# Changing a nanobody against the methyltransferase RsmD

The target is 16S rRNA (guanine(966)-N(2))-methyltransferase RsmD from *Mycoplasmopsis synoviae*.

Target sequence: MLRVIAGKYRNRKVNQPSKETTRSTIEKIREAIFSSIAFKLPDKSFLDLFSGSGIWSIEASSRGASQVVGIEKDRKAYKIILENINSIKIDNISIKNIDAMEFIKNNTMVFDFIFIDPPFIRYDYINDSLKFIQENKSLNEDGEIILHTDDYRQVVVPEKLKIYKEKRYGKKFIYFIVWK

Starting nanobody, numbered sequentially rather than by an antibody scheme: QVQLVESGGGLVQAGGSLRLSCAASGRTRRIRAMGWFRQAPGKEREIVGAIRWIVGIAYYADSVRGRVTISRDYAQNTVYLQMNSLKPEDTAVYYCAAGRGGASRSLYRASSYDYWGQGTQVTVSS

Modelled complex:
Amino acid sequence: MLRVIAGKYRNRKVNQPSKETTRSTIEKIREAIFSSIAFKLPDKSFLDLFSGSGIWSIEASSRGASQVVGIEKDRKAYKIILENINSIKIDNISIKNIDAMEFIKNNTMVFDFIFIDPPFIRYDYINDSLKFIQENKSLNEDGEIILHTDDYRQVVVPEKLKIYKEKRYGKKFIYFIVWK
Amino acid sequence: QVQLVESGGGLVQAGGSLRLSCAASGRTRRIRAMGWFRQAPGKEREIVGAIRWIVGIAYYADSVRGRVTISRDYAQNTVYLQMNSLKPEDTAVYYCAAGRGGASRSLYRASSYDYWGQGTQVTVSS
């Protein structure tokens, strides 16, 4: 079980799709990310590209994002996310049951924040997502991509994007990526 | 610089239906919400409903709930207002508006919208 850390849904509990161990590191990383963007996030749009439990989508809404889109291809996980959203009565999150790579490859929407945290070892998903975001201009002019990875050496940032901030938590790396 | 053009207004008999459209052009990438407002003669402009542009979730004034539907076509930069079971008191000029969005309460306020269309007349005859 996960917990919303801050905002209007603070301390609400979120059911996980799997029985993976709850990690205090994950909460610490979530707090670090949202603290870093706290000033910018209100009234902005947020894409949770590999939604999983939906906790990133829910935290973003809780902290003032005006519109949140989450992507989750696993039908069981998707239904659990919807149940959590309905039980909390969140009115500004749309979860799509579609493959994340299919979504981002064909995306015509423009987001202020894009969160990328794919399944472990899928560094190809990271690199392809960054490439599609650049090609389709899925990121707003003033927007930021937030990337979570356990191996920074695998990340290839496309020509028109740049990393402007990095945070490290043990073996976990958070990159903040913007247009050049 | 966003330009909004409404269409679909006209004369309709009470009990009838009408669909309004509003096409946005210009710098539309910053649009986060679109709203429908109306102004009857001698009255102040009032909200009909609004839609959050990215997620496509619509919100309605209590006075029209159940009788109207707002939808949007993101690719065409167009918002629609479907009105059913029309009454003479629905007679008004209907305005399309675009803005930043924000909290659900702010979607109902005209001051939350930066761009406005010129309006389209809807007349409901008894």

All structures and effects on binding described here are predicted by a model, not measured in a laboratory.

## Trial 1

Q: In the binder's CDR2, I57 rests against target N92, and Y59 hydrogen-bonds to the backbone of target D91. What do I57L and Y59T do together?

A: The variant is expected to be a weaker binder than the starting design, which remains the running best. The model cannot place it reliably. Leucine branches differently and threonine has less reach than tyrosine, so either change could be responsible.

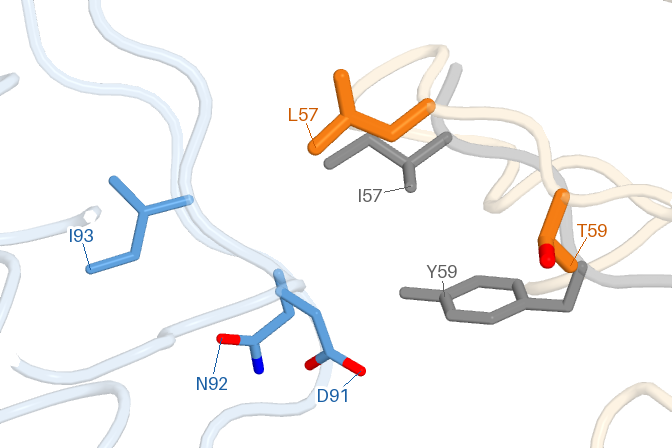
I57L and Y59T near target D91 and N92, with old side chains gray, new ones orange and target residues blue. Here and below, any dashes link polar atoms that lie close in one sampled model; the discussion ignores those that don't recur across predictions.

## Trial 2

Q: Binder V55, in CDR2, hydrogen-bonds through its backbone to target Q67 and lies against target strand residues Q67, V68 and S94. How does V55I fare?

A: It is about as likely to bind, by the model, and is not kept. Isoleucine preserves the backbone bond and trades contact with target V68 for N92, suggesting room for an extra carbon but little benefit.

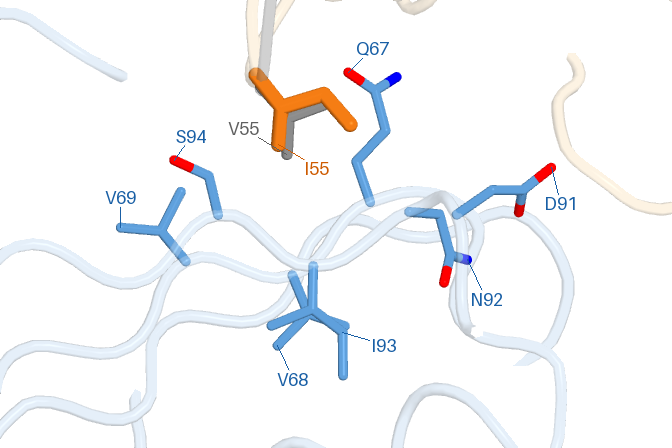
V55I among target Q67, V68, N92 and S94.

## Trial 3

Q: The binder's R32, in CDR1, forms a salt bridge with target D112 and bonds through its backbone to target Q67. What follows from R32F?

A: A weaker binder is expected, and the change is dropped. No dependable pose emerges, but phenylalanine cannot pair with a carboxylate, so losing the salt bridge is a likely cause.

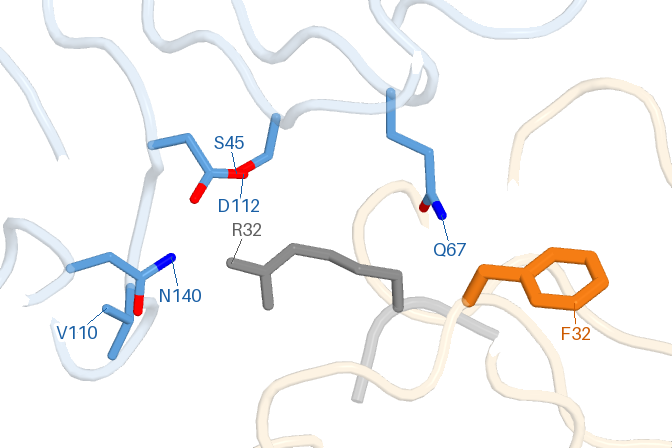
R32F beside target Q67 and D112.

## Trial 4

Q: Binder R52 bonds to the target's S66 backbone and touches its Q67 and N92. Binder I54 and V55 make backbone bonds to target Q67, with I54 also against target F111, while binder A103 grazes target D43. What happens with R52N, I54L, V55I and A103L?

A: By the model, this variant is far less likely to bind than the running best. Its placement is uncertain. V55I alone is neutral, which points toward the other changes or their combination.

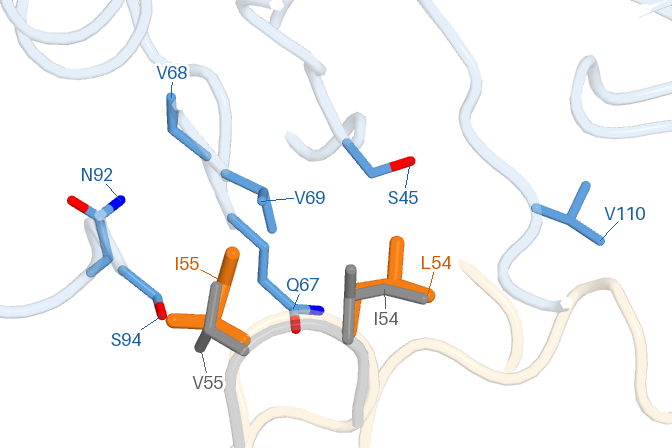
V55I and I54L overlaid on the earlier pose, near target Q67, V68 and S94.

## Trial 5

Q: Binder I57 touches target N92, and binder S104, in CDR3, hydrogen-bonds to target D91. How do I57W and S104D compare with the running best?

A: The pair is expected to give a much weaker binder, with no trustworthy pose. Aspartate may repel target D91, and tryptophan may crowd the same target loop, but neither effect is isolated.

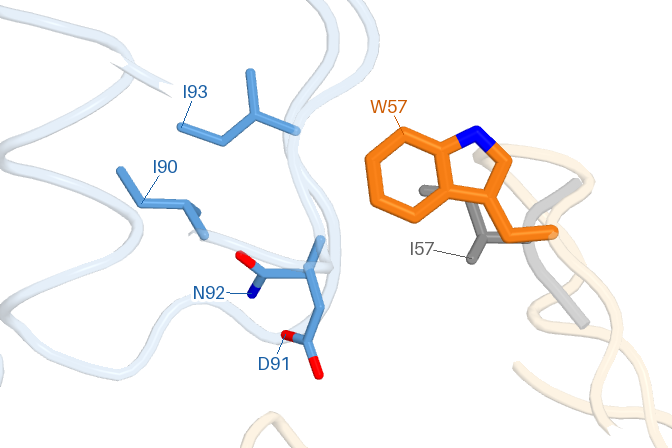
I57W beside target D91, N92 and I93.

## Trial 6

Q: Binder R30 forms salt bridges with target E141 and D142. Binder R52 and V55 lie against target Q67, and binder G102 skims target D43 and S66. What comes of R30E, R52P, V55L and G102D?

A: Binding is far less likely, by the model, and all are discarded. Without a settled pose, the reasons are inferences: both new carboxylates would face acidic target residues, and proline could distort the CDR2 backbone.

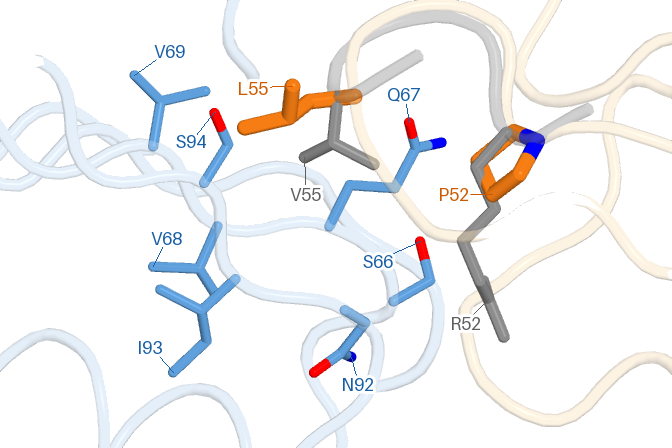
V55L and R52P overlaid on the earlier pose, near target S66, Q67 and N92.

## Trial 7

Q: Binder R32 pairs with target D112, binder I54 contacts target F111, and both bond through their backbones to target Q67. What is the effect of R32P with I54H?

A: The result is expected to be a far weaker binder than the running best, and its contacts cannot be read reliably. Proline removes a positive charge and a backbone NH, while histidine brings polarity to a hydrophobic contact. Either could contribute.

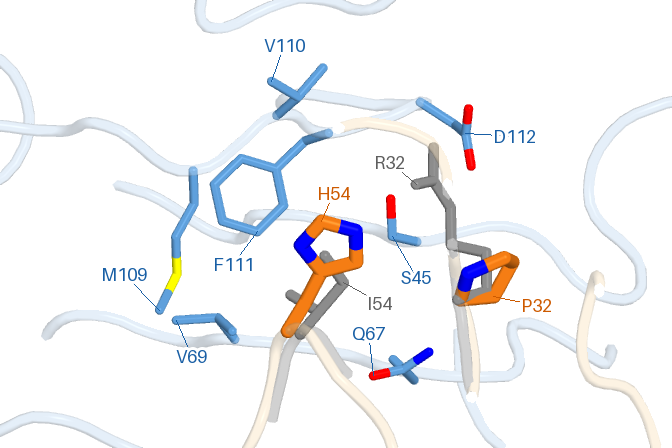
I54H and R32P overlaid on the earlier pose, near target Q67, F111 and D112.

## Trial 8

Q: Binder I57 meets target N92, while binder G102 only brushes target D43 and S66. How does I57L fare with G102S?

A: This variant is less likely to bind, by the model, and lacks a convincing pose. The shared setback with trial 1 casts suspicion on leucine at 57, although a second change accompanies it each time.

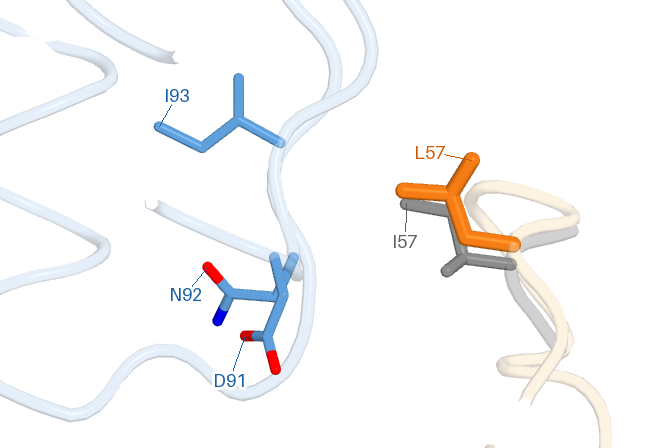
I57L next to target D91, N92 and I93.

## Trial 9

Q: The binder's Y59 hydrogen-bonds to the backbone of target D91. What does Y59G, which removes the side chain, do?

A: An equally strong binder, roughly, is expected, so the starting design stays the running best. Glycine makes no lasting target contact, while binder R52 gains contact with target D91. The tyrosine's bond appears dispensable.

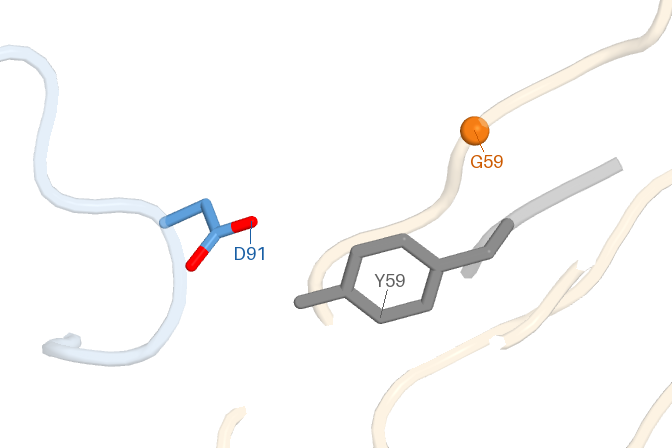
Y59G near target D91.

## Trial 10

Q: Binder I54 sits against target Q67 and F111, with its backbone bonded to that glutamine. What does I54D do?

A: By the model, it makes the nanobody far less likely to bind. No reliable pose is found, but burying a charge against phenylalanine in place of a hydrocarbon side chain is probably costly. This position's sensitivity may also contribute to trials 4 and 7.

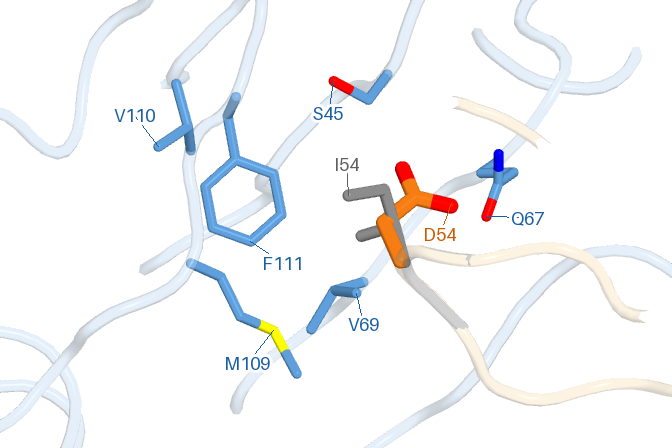
I54D overlaid on the earlier pose, near target Q67, V69 and F111.

## Trial 11

Q: Binder G101, in CDR3, has no persistent contact with the target. What follows from G101S?

A: A much stronger binder is expected, and it becomes the running best. The serine hydrogen-bonds to target D43, as the backbones of binder G102 and A103 now do, while binder Y59 loses its bond to target D91. Serine offers a hydroxyl and is less flexible than glycine, so it plausibly organizes the loop around the carboxylate.

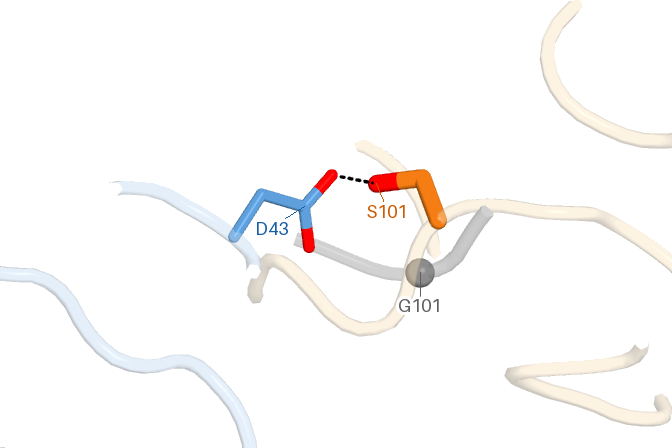
G101S beside target D43.

## Trial 12

Q: Binder A103 now bonds through its backbone to target D43. How does A103F fare?

A: It is less likely to bind than the running best, by the model, and is set aside. Phenylalanine keeps the bond and leans on target P42 and D43, but binder R29 loses its bond to the backbone of target K137. The ring may shift the nanobody, gaining local contact at a cost elsewhere.

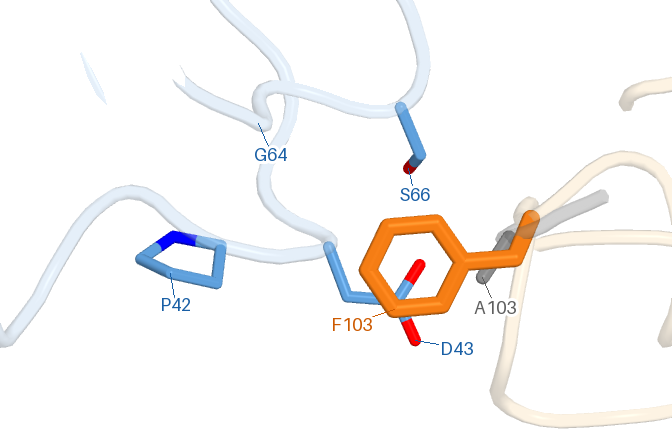
A103F near target P42 and D43.

## Trial 13

Q: In the running best, binder R52 bonds to the target's S66 backbone, touches its Q67 and N92, and forms a salt bridge with its D91. Binder I54 contacts target Q67 and F111. What do R52Y and I54V do?

A: Together they are expected to make a far weaker binder, which the model cannot position with confidence. Valine may underfill the space beside target F111, or the rigid tyrosine ring may fit poorly.

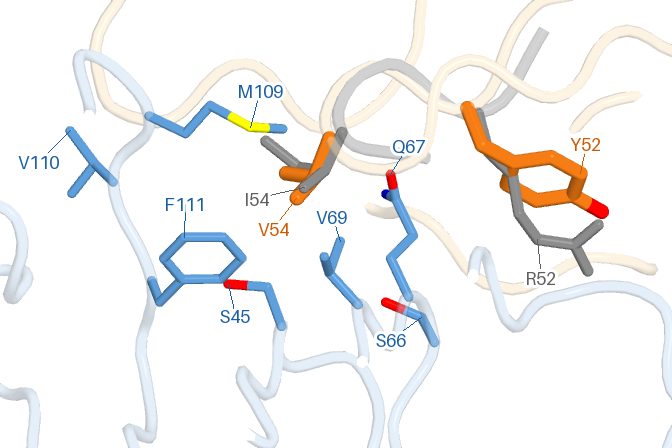
I54V and R52Y near target S66, Q67 and F111.

## Trial 14

Q: Binder I57 rests on target D91 and N92, while binder S104 now only grazes target D91. What happens with I57K and S104I?

A: The variant is more likely to bind, by the model, and both changes join G101S in the running best. Binder K57 just reaches target D91, and I104 has no stable contact. Binder R29 gains a bond to the target's L139 backbone, and framework Y74 gains contact with target T108. Binder R52 lets go of target S66 and N92, and binder V55 of target V68. Lysine may suit the acidic surroundings, but the contacts do not clearly explain the gain.

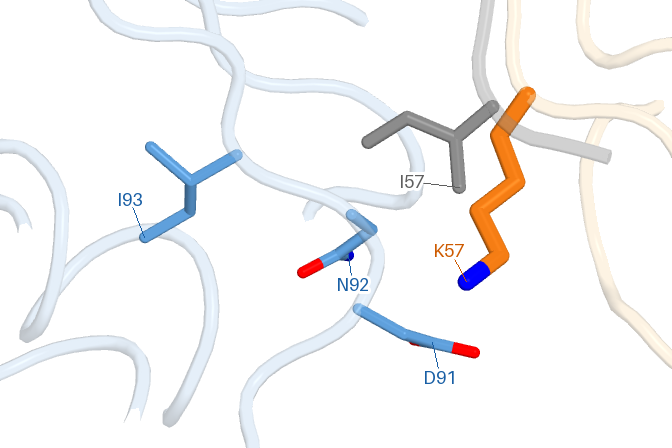
I57K beside target D91 and N92.

## Trial 15

Q: Binder R52 touches target Q67 and pairs with target D91, and binder V55 contacts target Q67 and S94. In CDR3, A103 bonds through its backbone to target D43, while S106 has no regular target partner. What comes of R52L, V55I, A103L and S106K?

A: This combination is expected to be a stronger binder and is kept. Binder L52 stays against target Q67 without the salt bridge, and I55 adds contact with target N92. Binder L103 rests on target D43 in place of the backbone bond, I104 now meets target D91, and K106 remains unengaged. Improved packing may outweigh the lost polar bonds, though no single change can take the credit.

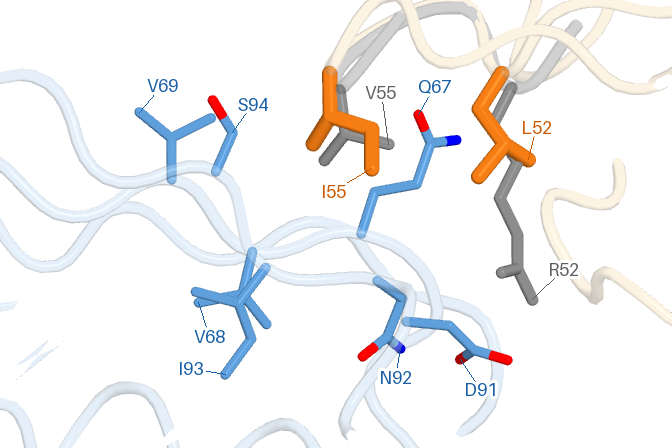
V55I and R52L among target Q67, D91, N92 and S94.

## What the target wants from a binder

The best design overall comes from trial 15 and carries R52L, V55I, I57K, G101S, A103L, S104I and S106K. It is expected to be a far stronger binder than the start.

Final sequence: QVQLVESGGGLVQAGGSLRLSCAASGRTRRIRAMGWFRQAPGKEREIVGAILWIIGKAYYADSVRGRVTISRDYAQNTVYLQMNSLKPEDTAVYYCAAGRSGLIRKLYRASSYDYWGQGTQVTVSS

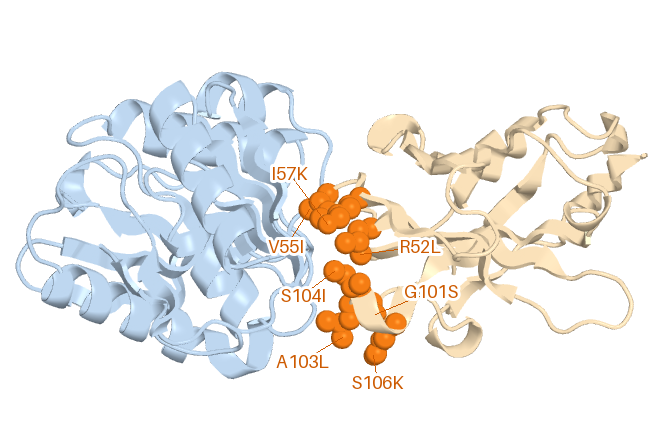
The whole final complex, with the target pale blue, the binder pale orange and side chains that differ from the start as orange spheres.

The predictions favor an interface centered on target Q67, held by the backbones of binder residues 32 and 53 to 55. They favor isoleucine at binder 54 against target F111, arginine at binder 32 opposite target D112, and a small hydrogen-bonding serine at binder 101 for target D43. Alongside, binder R30 pairs with target D142, binder R29 bonds to the target backbone at K137 and L139, and binder Y74 lies along target T108 to V110, though none of these is tested alone.

Elsewhere on the binder, the model accepts valine or isoleucine at 55 and does not require tyrosine at 59. Leucine at 52 and 103, isoleucine at 104 and lysine at 57 and 106 are supported only as parts of combinations.

The predictions disfavor aspartate at binder 54 and phenylalanine at 32 or 103. Less certainly, since the changes come in groups, they argue against other replacements at 54, proline at 32 or 52, leucine or tryptophan at 57, and new negative charges facing this acidic target surface.